Sequence changes in a nanobody modelled against TdiR

Target, the transcriptional regulatory protein TdiR: MNGVGAGDRASVCIVDDDASVRKSLANLLRSAGFGTFLFASGGEFLASDEAREAGCALLDLKMPGLGGLEIQRELALLGWGLPVICMSAHWNDDGLVQSMREGAVACLRKPFSEEALLEAIGLALRRR

Starting nanobody (VHH): DVQLVESGGGLVQAGGSLRLSCAASGFTFSGTIMYWGRQAPGKGREWVSGINWDGDRTAYASSVKGRFTISRDNAKNTLYLQMNNLKPEDTALYYCVKLDIVPPPYGRRPYVEYYWGQGTQVTVSS

This is the structural model for those sequences.
């Protein structure tokens, strides 16, 4: 059987404490051909084997415990080289600006379009 | 058990310097990412700096970059923070922090646990 594909199937980690957001993003990304790994917290994400192997991570900036900025800093010290896209629901989010200064590939304000999300992921995967 | 004991805090005038130390025991220090955090009066805890196990990767909050230097001595199980050009806004309780990735038994997912020292007070007067 001849397989014709676009190369490696990338996986995207989704880190957000809102279960409906995780599910919605997972469904969207799977329909676009990505694998997904879902995490409700930064601790669960940082402890996972999946995080070490993913092509990029979508990080909600505001979560109980470890937020997206803290996770981003952990990833830098771990040296995994995992590209980060931050997500925020806030209009006046100093964390969004700080995340970009600390090396996030892109930041998305909720709600964001499918096109904006897929563009950000494309950019992140080229940097891996 | 894990112990983190900070020292070296004190009262210093603006523009001055202090060197904080954190003596670590109860774990393999040379295999652990370490952090400094601080808490100013009336504010939440703030991440200040981090360093990986062998010291070849470091990171700093933008408010302290260029003024503070994190380092470690794995032979002495000690974490350091050199603080130069101190400002009144650096006044805070400073504590060292370790992160564990803890595998629960029987194949459950690992989780992250943080240990915090009790801290050492730094007060910067104008």
């Amino acid at each position: 059987m001849n397989g014709v594909g676009a190369g490696d199937r990338a996986s995207v980690c989704i880190v957000d404490d809102d279960a409906s957001v995780r599910k919605s993003l997972a469904n969207l990304l799977r329909s676009a051909g990505f694998g997904t790994f879902l995490f409700a917290s930064g601790g669960e994400f940082l402890a996972s084997d999946e995080a070490r192997e993913a092509g990029c991570a979508l990080l909600d900036l505001k979560m109980p415990g470890l937020g997206g900025l803290e996770i981003q800093r952990e990833l830098a010290l771990l040296g995994w080289g995992l590209p980060v896209i931050c997500m925020s629901a806030h209009w006046n989010d100093d964390g969004l600006v700080q995340s970009m200064r600390e090396g996030a590939v892109a930041c998305l304000r909720k709600p964001f379009s499918e096109e904006a999300l897929l563009e950000a992921i494309g950019l992140a995967l080229r940097r891996r | 058990d894990v112990q983190l004991v900070e020292s070296g805090g004190g009262l210093v005038q603006a523009g001055g310097s202090l060197r904080l130390s954190c003596a670590a025991s109860g774990f393999t220090f040379s295999g652990t990412i370490m952090y400094w955090g601080r808490q100013a009066p009336g504010k939440g805890r703030e991440w200040v700096s981090g360093i990986n196990w062998d010291g070849d990767r470091t990171a700093y909050a933008s408010s302290v970059k260029g003024r503070f230097t994190i380092s470690r001595d794995n032979a002495k199980n000690t974490l350091y923070l050199q603080m130069n050009n101190l400002k009144p806004e650096d006044t805070a309780l400073y504590y060292c922090v370790k992160l564990d990735i803890v595998p629960p038994p029987y194949g459950r997912r690992p989780y992250v646990e943080y240990y915090w020292g009790q801290g050492t007070q730094v007060t910067v007067s104008s």

The site was a mostly helical surface of TdiR, formed mainly by the stretches from Leu38 to Glu50 and from Leu66 to Gly79. Residues are numbered sequentially along each chain, not by an antibody scheme. All structures and outcomes were computed, and none was confirmed by experiment. Each variant was made from and compared with the reference, meaning the best design up to that point. The first reference was the starting nanobody, which could not be placed on the target with confidence.

Y114D replaced an aromatic residue near the end of the binder's CDR3 with a short, acidic one. Without a reliable starting pose, Tyr114 had no assignable partners. The change was predicted to weaken binding. The variant's placement was also uncertain, so no contact explained the result.

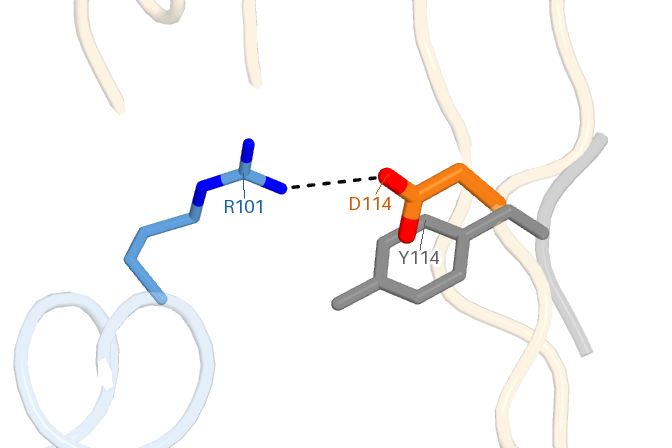
Y114D near target Arg101, with the earlier binder laid onto the variant's pose and, as in all close-ups, the old side chain gray, the new one orange and target residues blue. Here and below, any dashes link polar atoms that lie close in one sampled model; the text counts only contacts that most of the models share.

G50S, I51L, N52I and T58S were made together in the binder's CDR2, where the original residues had no defined contacts. The result was a predicted loss. No dependable pose emerged, and the effect could not be divided among the four changes.

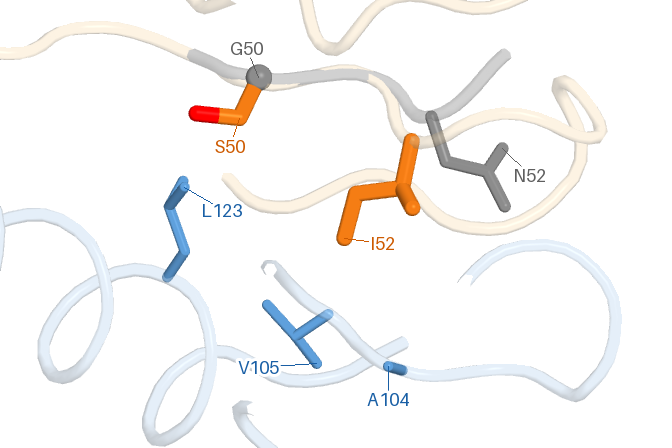
N52I and G50S with target Ala104, Val105 and Leu123, the earlier binder overlaid on the variant's pose.

Y114N exchanged the binder's Tyr114, still without known partners, for a small, neutral amide. Binding was predicted to weaken, and the pose remained unresolved. Since asparagine is uncharged, negative charge was probably not the whole explanation for the earlier result with aspartate.

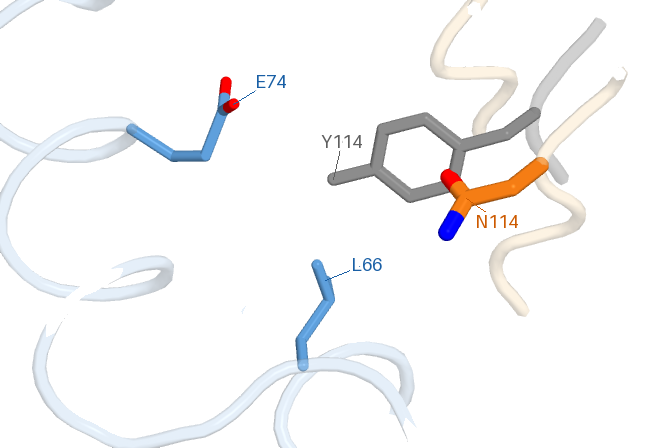
Y114N with target Leu66 and Glu74.

Y114F kept the ring of the same tyrosine and removed only its hydroxyl. This gave a predicted loss, again with no trustworthy placement. Tyrosine had outperformed both small polar residues and a bare ring, suggesting that ring and hydroxyl were useful together, although there were no contacts to confirm it.

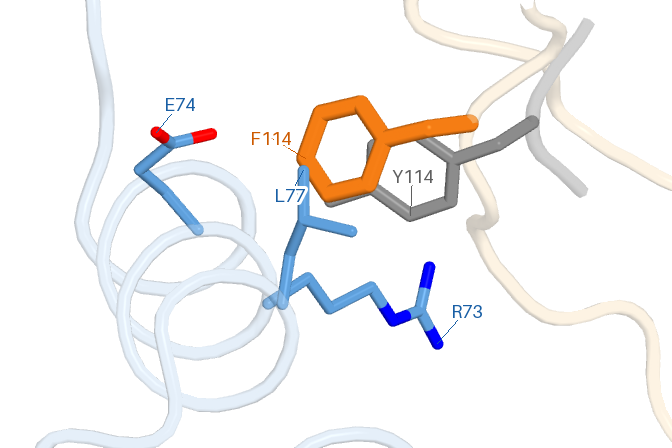
Y114F with target Arg73, Glu74 and Leu77, the earlier binder overlaid on the variant's pose.

T58S, now made alone, removed a methyl group from the binder's Thr58 in CDR2, which had no established contacts. It was predicted to weaken binding, and the starting design remained the reference. The uncertain pose offered no reason, but this change may have contributed to the result of the combined CDR2 variant.

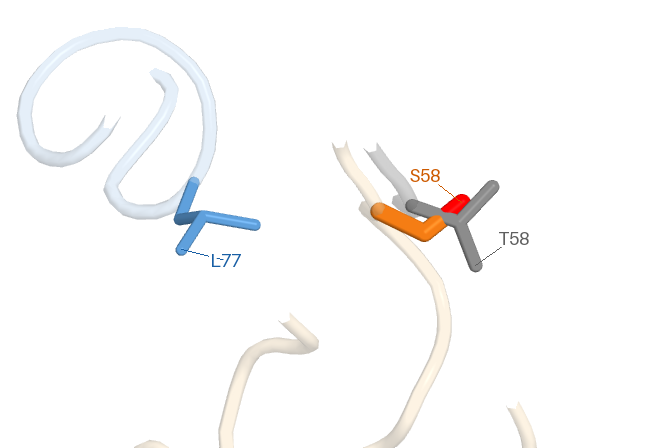
T58S with target Leu77.

L99R put a long, positively charged side chain at the start of the binder's CDR3, replacing a leucine with no assignable partners. The predicted gain was large, and the variant became the reference. The nanobody now adopted a defined pose, in which its Arg99 lay against target Glu74 and formed a salt bridge with it. That pairing, which leucine cannot make, probably anchored the binder on this face.

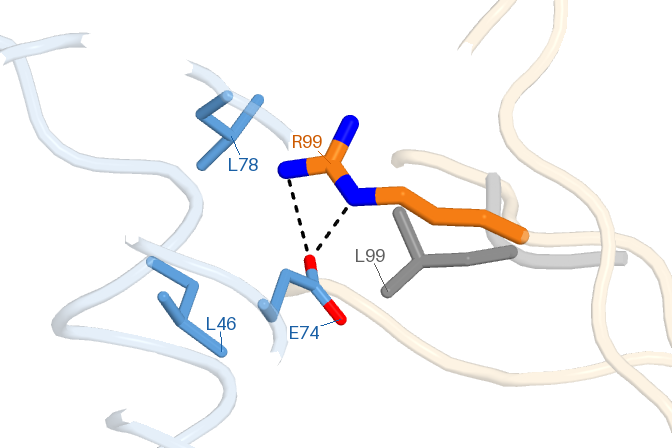
L99R with target Leu46, Glu74 and Leu78.

P110L altered the binder's Pro110, a CDR3 residue that only grazed target Gly43, Glu44 and Ala47. A predicted loss followed. Leucine brushed the same residues just as lightly, so the contacts did not account for the difference. Proline restricts the backbone and may have helped to hold the loop in shape.

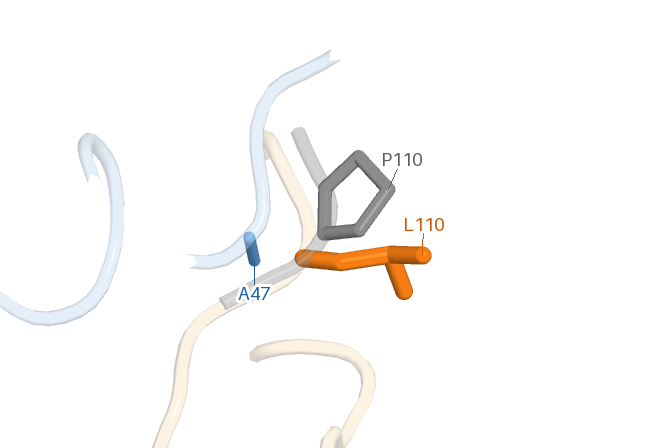
P110L beside target Ala47.

V112M lengthened a hydrophobic side chain in CDR3. The binder's Val112 had nestled against target Gly43, Leu46 and Ala47, with a hydrogen bond between its backbone and that of Gly43. The change was predicted to weaken binding greatly. Methionine kept none of these contacts and met target Leu66 instead. A compact, branched valine probably let the two backbones approach in a way that the longer side chain did not.

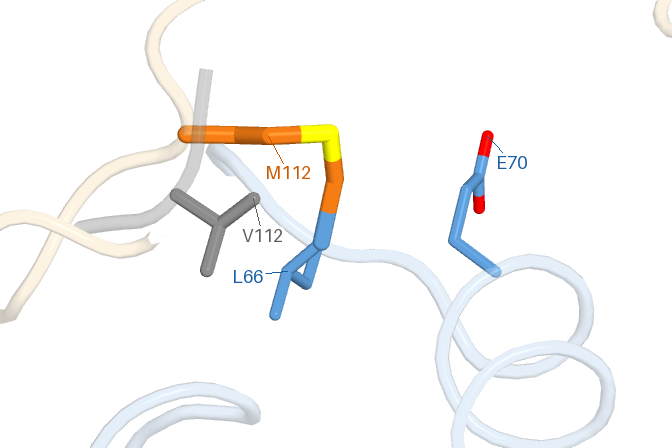
V112M with target Leu66 and Glu70, the earlier binder overlaid on the variant's pose.

R109W substituted a bulky aromatic residue for the binder's Arg109 in CDR3, which had rested on target Glu44 and formed a salt bridge with Glu50. The outcome was a large predicted loss. The variant could no longer be placed reliably, perhaps because a flexible cation suited to these acidic residues had given way to a rigid, neutral ring system.

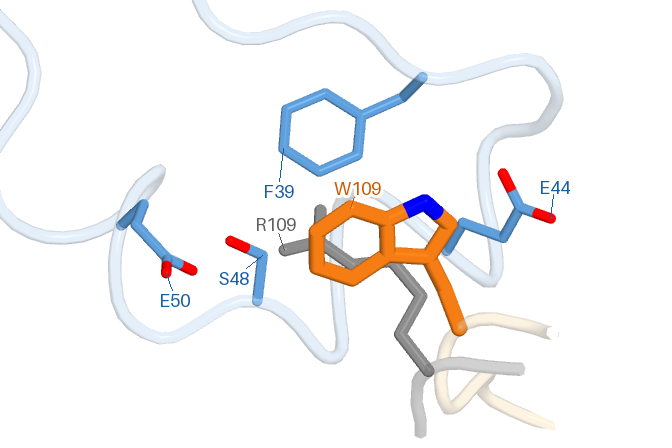
R109W with target Phe39, Glu44, Ser48 and Glu50.

G50L added a branched side chain at the binder's Gly50 in CDR2, which had been in marginal contact with target Leu77. Binding was predicted to weaken sharply, and the defined pose disappeared. The likeliest reading was that glycine left room for the target helix and leucine crowded it.

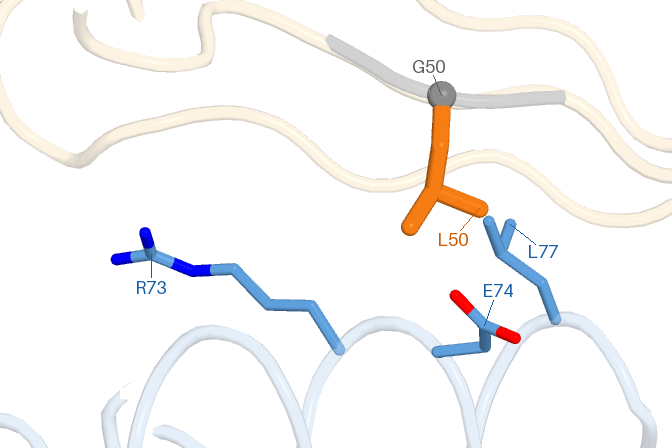
G50L with target Arg73, Glu74 and Leu77, the variant overlaid on the earlier design's pose.

P103R replaced a proline in the binder's CDR3 that made no persistent contact with the target. It was predicted to strengthen binding and joined L99R in the reference. The new arginine had no steady partner either, but binder Arg109 gained a hydrogen bond to the backbone of target Leu38 and lost its salt bridge with Glu50. The benefit thus appeared indirect, possibly arising from an altered loop shape or from extra positive charge near an acidic surface.

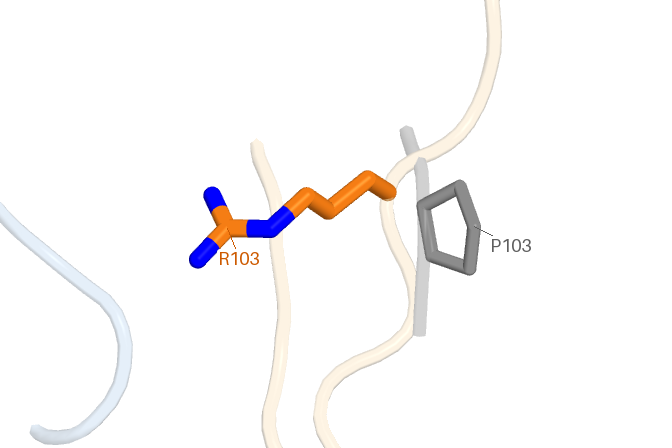
P103R, with no target residue close enough to be drawn.

R57V shortened and neutralized the binder's Arg57 in CDR2, which had lain across target Leu77 and Gly79 at the end of a helix. The variant showed a predicted loss. Valine retained the contact with Leu77 but not with Gly79, and binder Ala59 no longer packed against target Arg73 and Leu77. Reduced reach, lost charge or both may have loosened this edge of the interface.

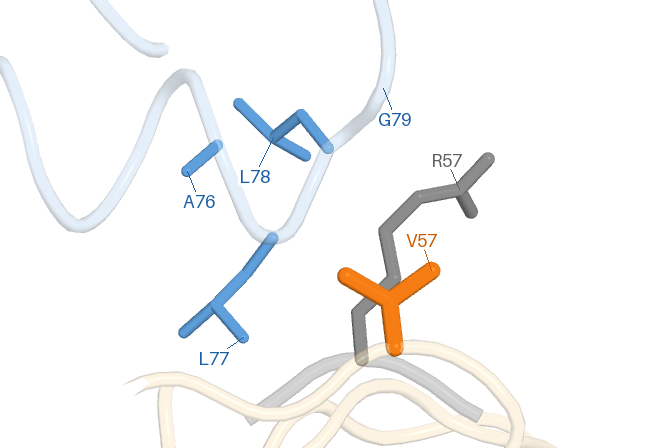
R57V with target Ala76, Leu77, Leu78 and Gly79.

G50Y introduced an aromatic ring where the binder's Gly50 had only skimmed target Leu77. This brought a large predicted loss and left no credible pose. Aliphatic and aromatic replacements had now behaved alike, pointing to a lack of space at this position.

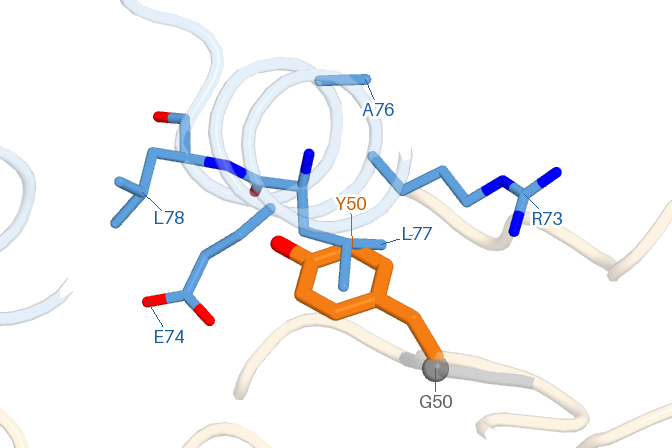
G50Y with target Arg73, Glu74, Ala76, Leu77 and Leu78, the variant overlaid on the earlier design's pose.

R109E reversed the charge of the binder's Arg109. In the current reference, that arginine touched target Phe39 and Glu44, formed a salt bridge with Glu44 and donated a hydrogen bond to the Leu38 backbone. The reversal was predicted to weaken binding. Glutamate kept only a faint contact with target Glu44; elsewhere, binder Pro110 settled against target Ala47 and binder Ala59 parted from target Arg73. Like charges probably repelled, though the larger loss with neutral tryptophan suggested that shape and arginine's own interactions also mattered.

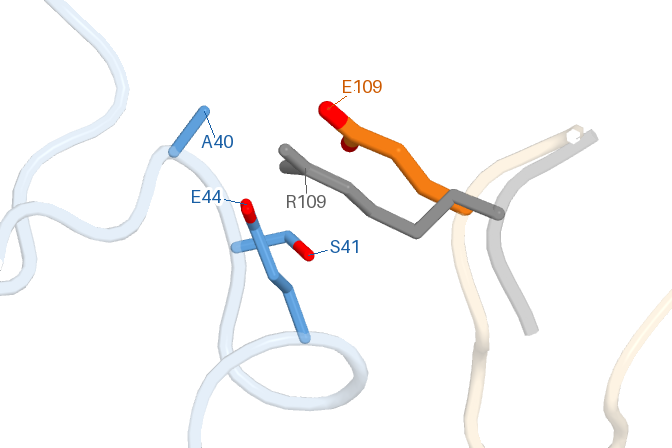
R109E with target Ala40, Ser41 and Glu44, the earlier binder overlaid on the variant's pose.

R99L restored the original leucine while retaining P103R. The binder's Arg99 had been packed against target Glu74 in a salt bridge and was also hydrogen-bonded to the backbone of Leu46. The predicted loss was large. Leucine scarcely reached target Leu66, and the pose shifted: binder Ile101, Arg103 and Pro110 came to rest on target Leu46, Ala47 and Glu44, respectively. Meanwhile, binder Ala59 left target Arg73 and Leu77, and binder Arg109 lost its bond to target Leu38. The new packing evidently did not compensate, supporting the view that Arg99 set the binder's orientation.

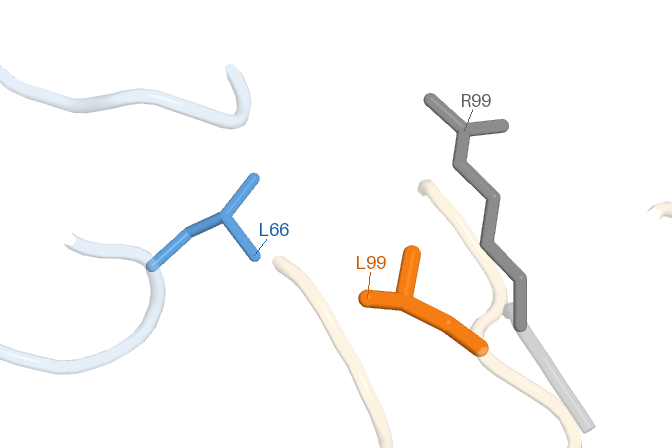
R99L with target Leu66, the earlier binder overlaid on the variant's pose.

R57G removed the side chain with which the binder's Arg57 had spanned target Leu77 and Gly79. It was predicted to weaken binding substantially. Glycine made only a glancing contact with Leu77, while binder Ile33 and Ala59 lost their packing against target Leu77 and Arg73, respectively. The order of arginine, then valine, then glycine suggested that a long side chain here supported neighbouring contacts as well as its own.

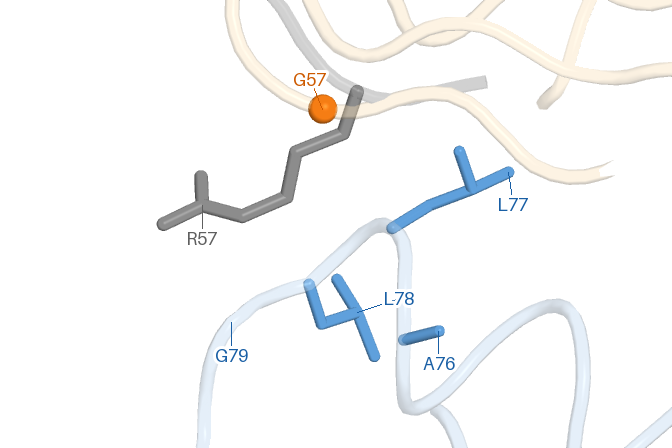
R57G with target Ala76, Leu77, Leu78 and Gly79.

D56S and R57K in CDR2 were combined with D100Q and Y111V in CDR3. Neither binder aspartate had a lasting target contact, whereas Arg57 lay on target Leu77 and Gly79, and Tyr111 on target Glu44. Together the changes gave a predicted gain, and all four entered the reference. Binder Lys57 preserved the arginine's contacts, and Val111 touched target Gly43 as well as Glu44. Binder Arg109 regained its salt bridge with target Glu50 but gave up its packing against Glu44 and its bond to Leu38, and binder Arg99 lost its bond to target Leu46. Removing two negative charges near an acidic site may have helped, as may the fit of the smaller valine, but no single change could be credited.

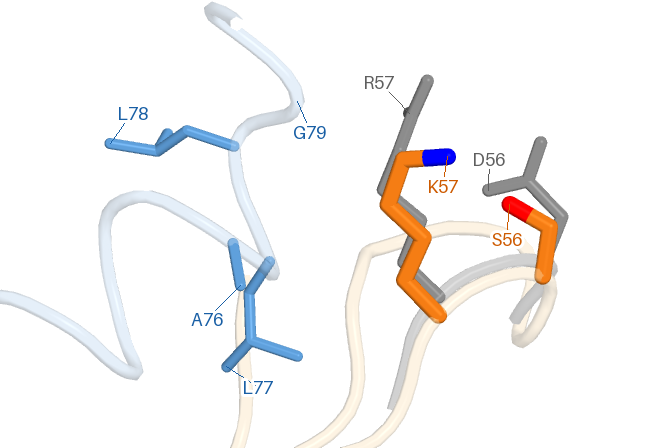
R57K and D56S with target Ala76, Leu77, Leu78 and Gly79.

Y35N placed a short amide at the binder's Tyr35 in CDR1, which had formed a hydrogen bond with target Glu74 and leaned on Leu77. A large predicted loss resulted. Asparagine lacked the hydrogen bond and hardly met Leu77. The binder's framework residue Trp47 traded target Leu66 and Glu70 for Arg73, binder Asn52 lost target Leu77, and binder Tyr114 gained packing against target Glu74. Although asparagine can donate a hydrogen bond, it was probably too short to reach the glutamate or cover the leucine.

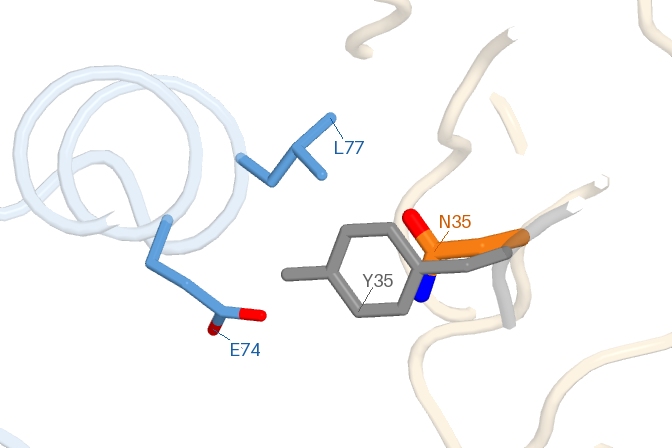
Y35N with target Glu74 and Leu77.

The best design overall carried D56S, R57K, L99R, D100Q, P103R and Y111V. It had a confidently modelled interface and represented a large predicted gain over the starting nanobody.

Final sequence: DVQLVESGGGLVQAGGSLRLSCAASGFTFSGTIMYWGRQAPGKGREWVSGINWDGSKTAYASSVKGRFTISRDNAKNTLYLQMNNLKPEDTALYYCVKRQIVRPPYGRRPVVEYYWGQGTQVTVSS

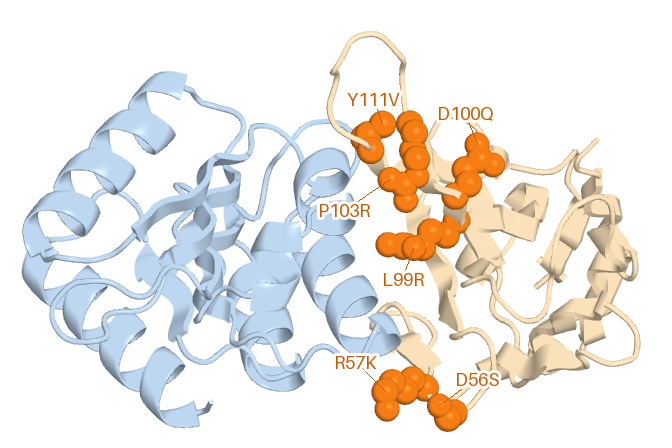
The whole final complex, with the target pale blue, the binder pale orange and the side chains that differ from the start as orange spheres.

Taken together, the predictions favored a binder that surrounded target Glu74 with polar partners: a salt bridge from Arg99 and hydrogen bonds from Tyr35 and Tyr114. The two tyrosines also covered target Leu77 and Leu66, respectively. Around the helix end formed by target Leu77, Leu78 and Gly79, they favored a long, basic side chain at binder position 57. Binder Ile33, Asn52, Trp53 and Ala59 added packing in this region, and Trp47 covered target Leu66 and Glu70, although none of these five was changed alone.

On the other side of the site, the predictions favored a compact valine at binder position 112, with its backbone bonded to target Gly43, and arginine at 109 within reach of target Glu44 or Glu50. Proline was preferred to leucine at binder position 110, and valine was accommodated at 111. Every predicted gain made the binder more positive, although charge was never separated from shape. The changes to avoid, on this computed evidence, were bulk at binder position 50, a longer side chain at 112, a short one at 57, removal of either tyrosine that bonded to target Glu74, and loss of the arginines at 99 and 109.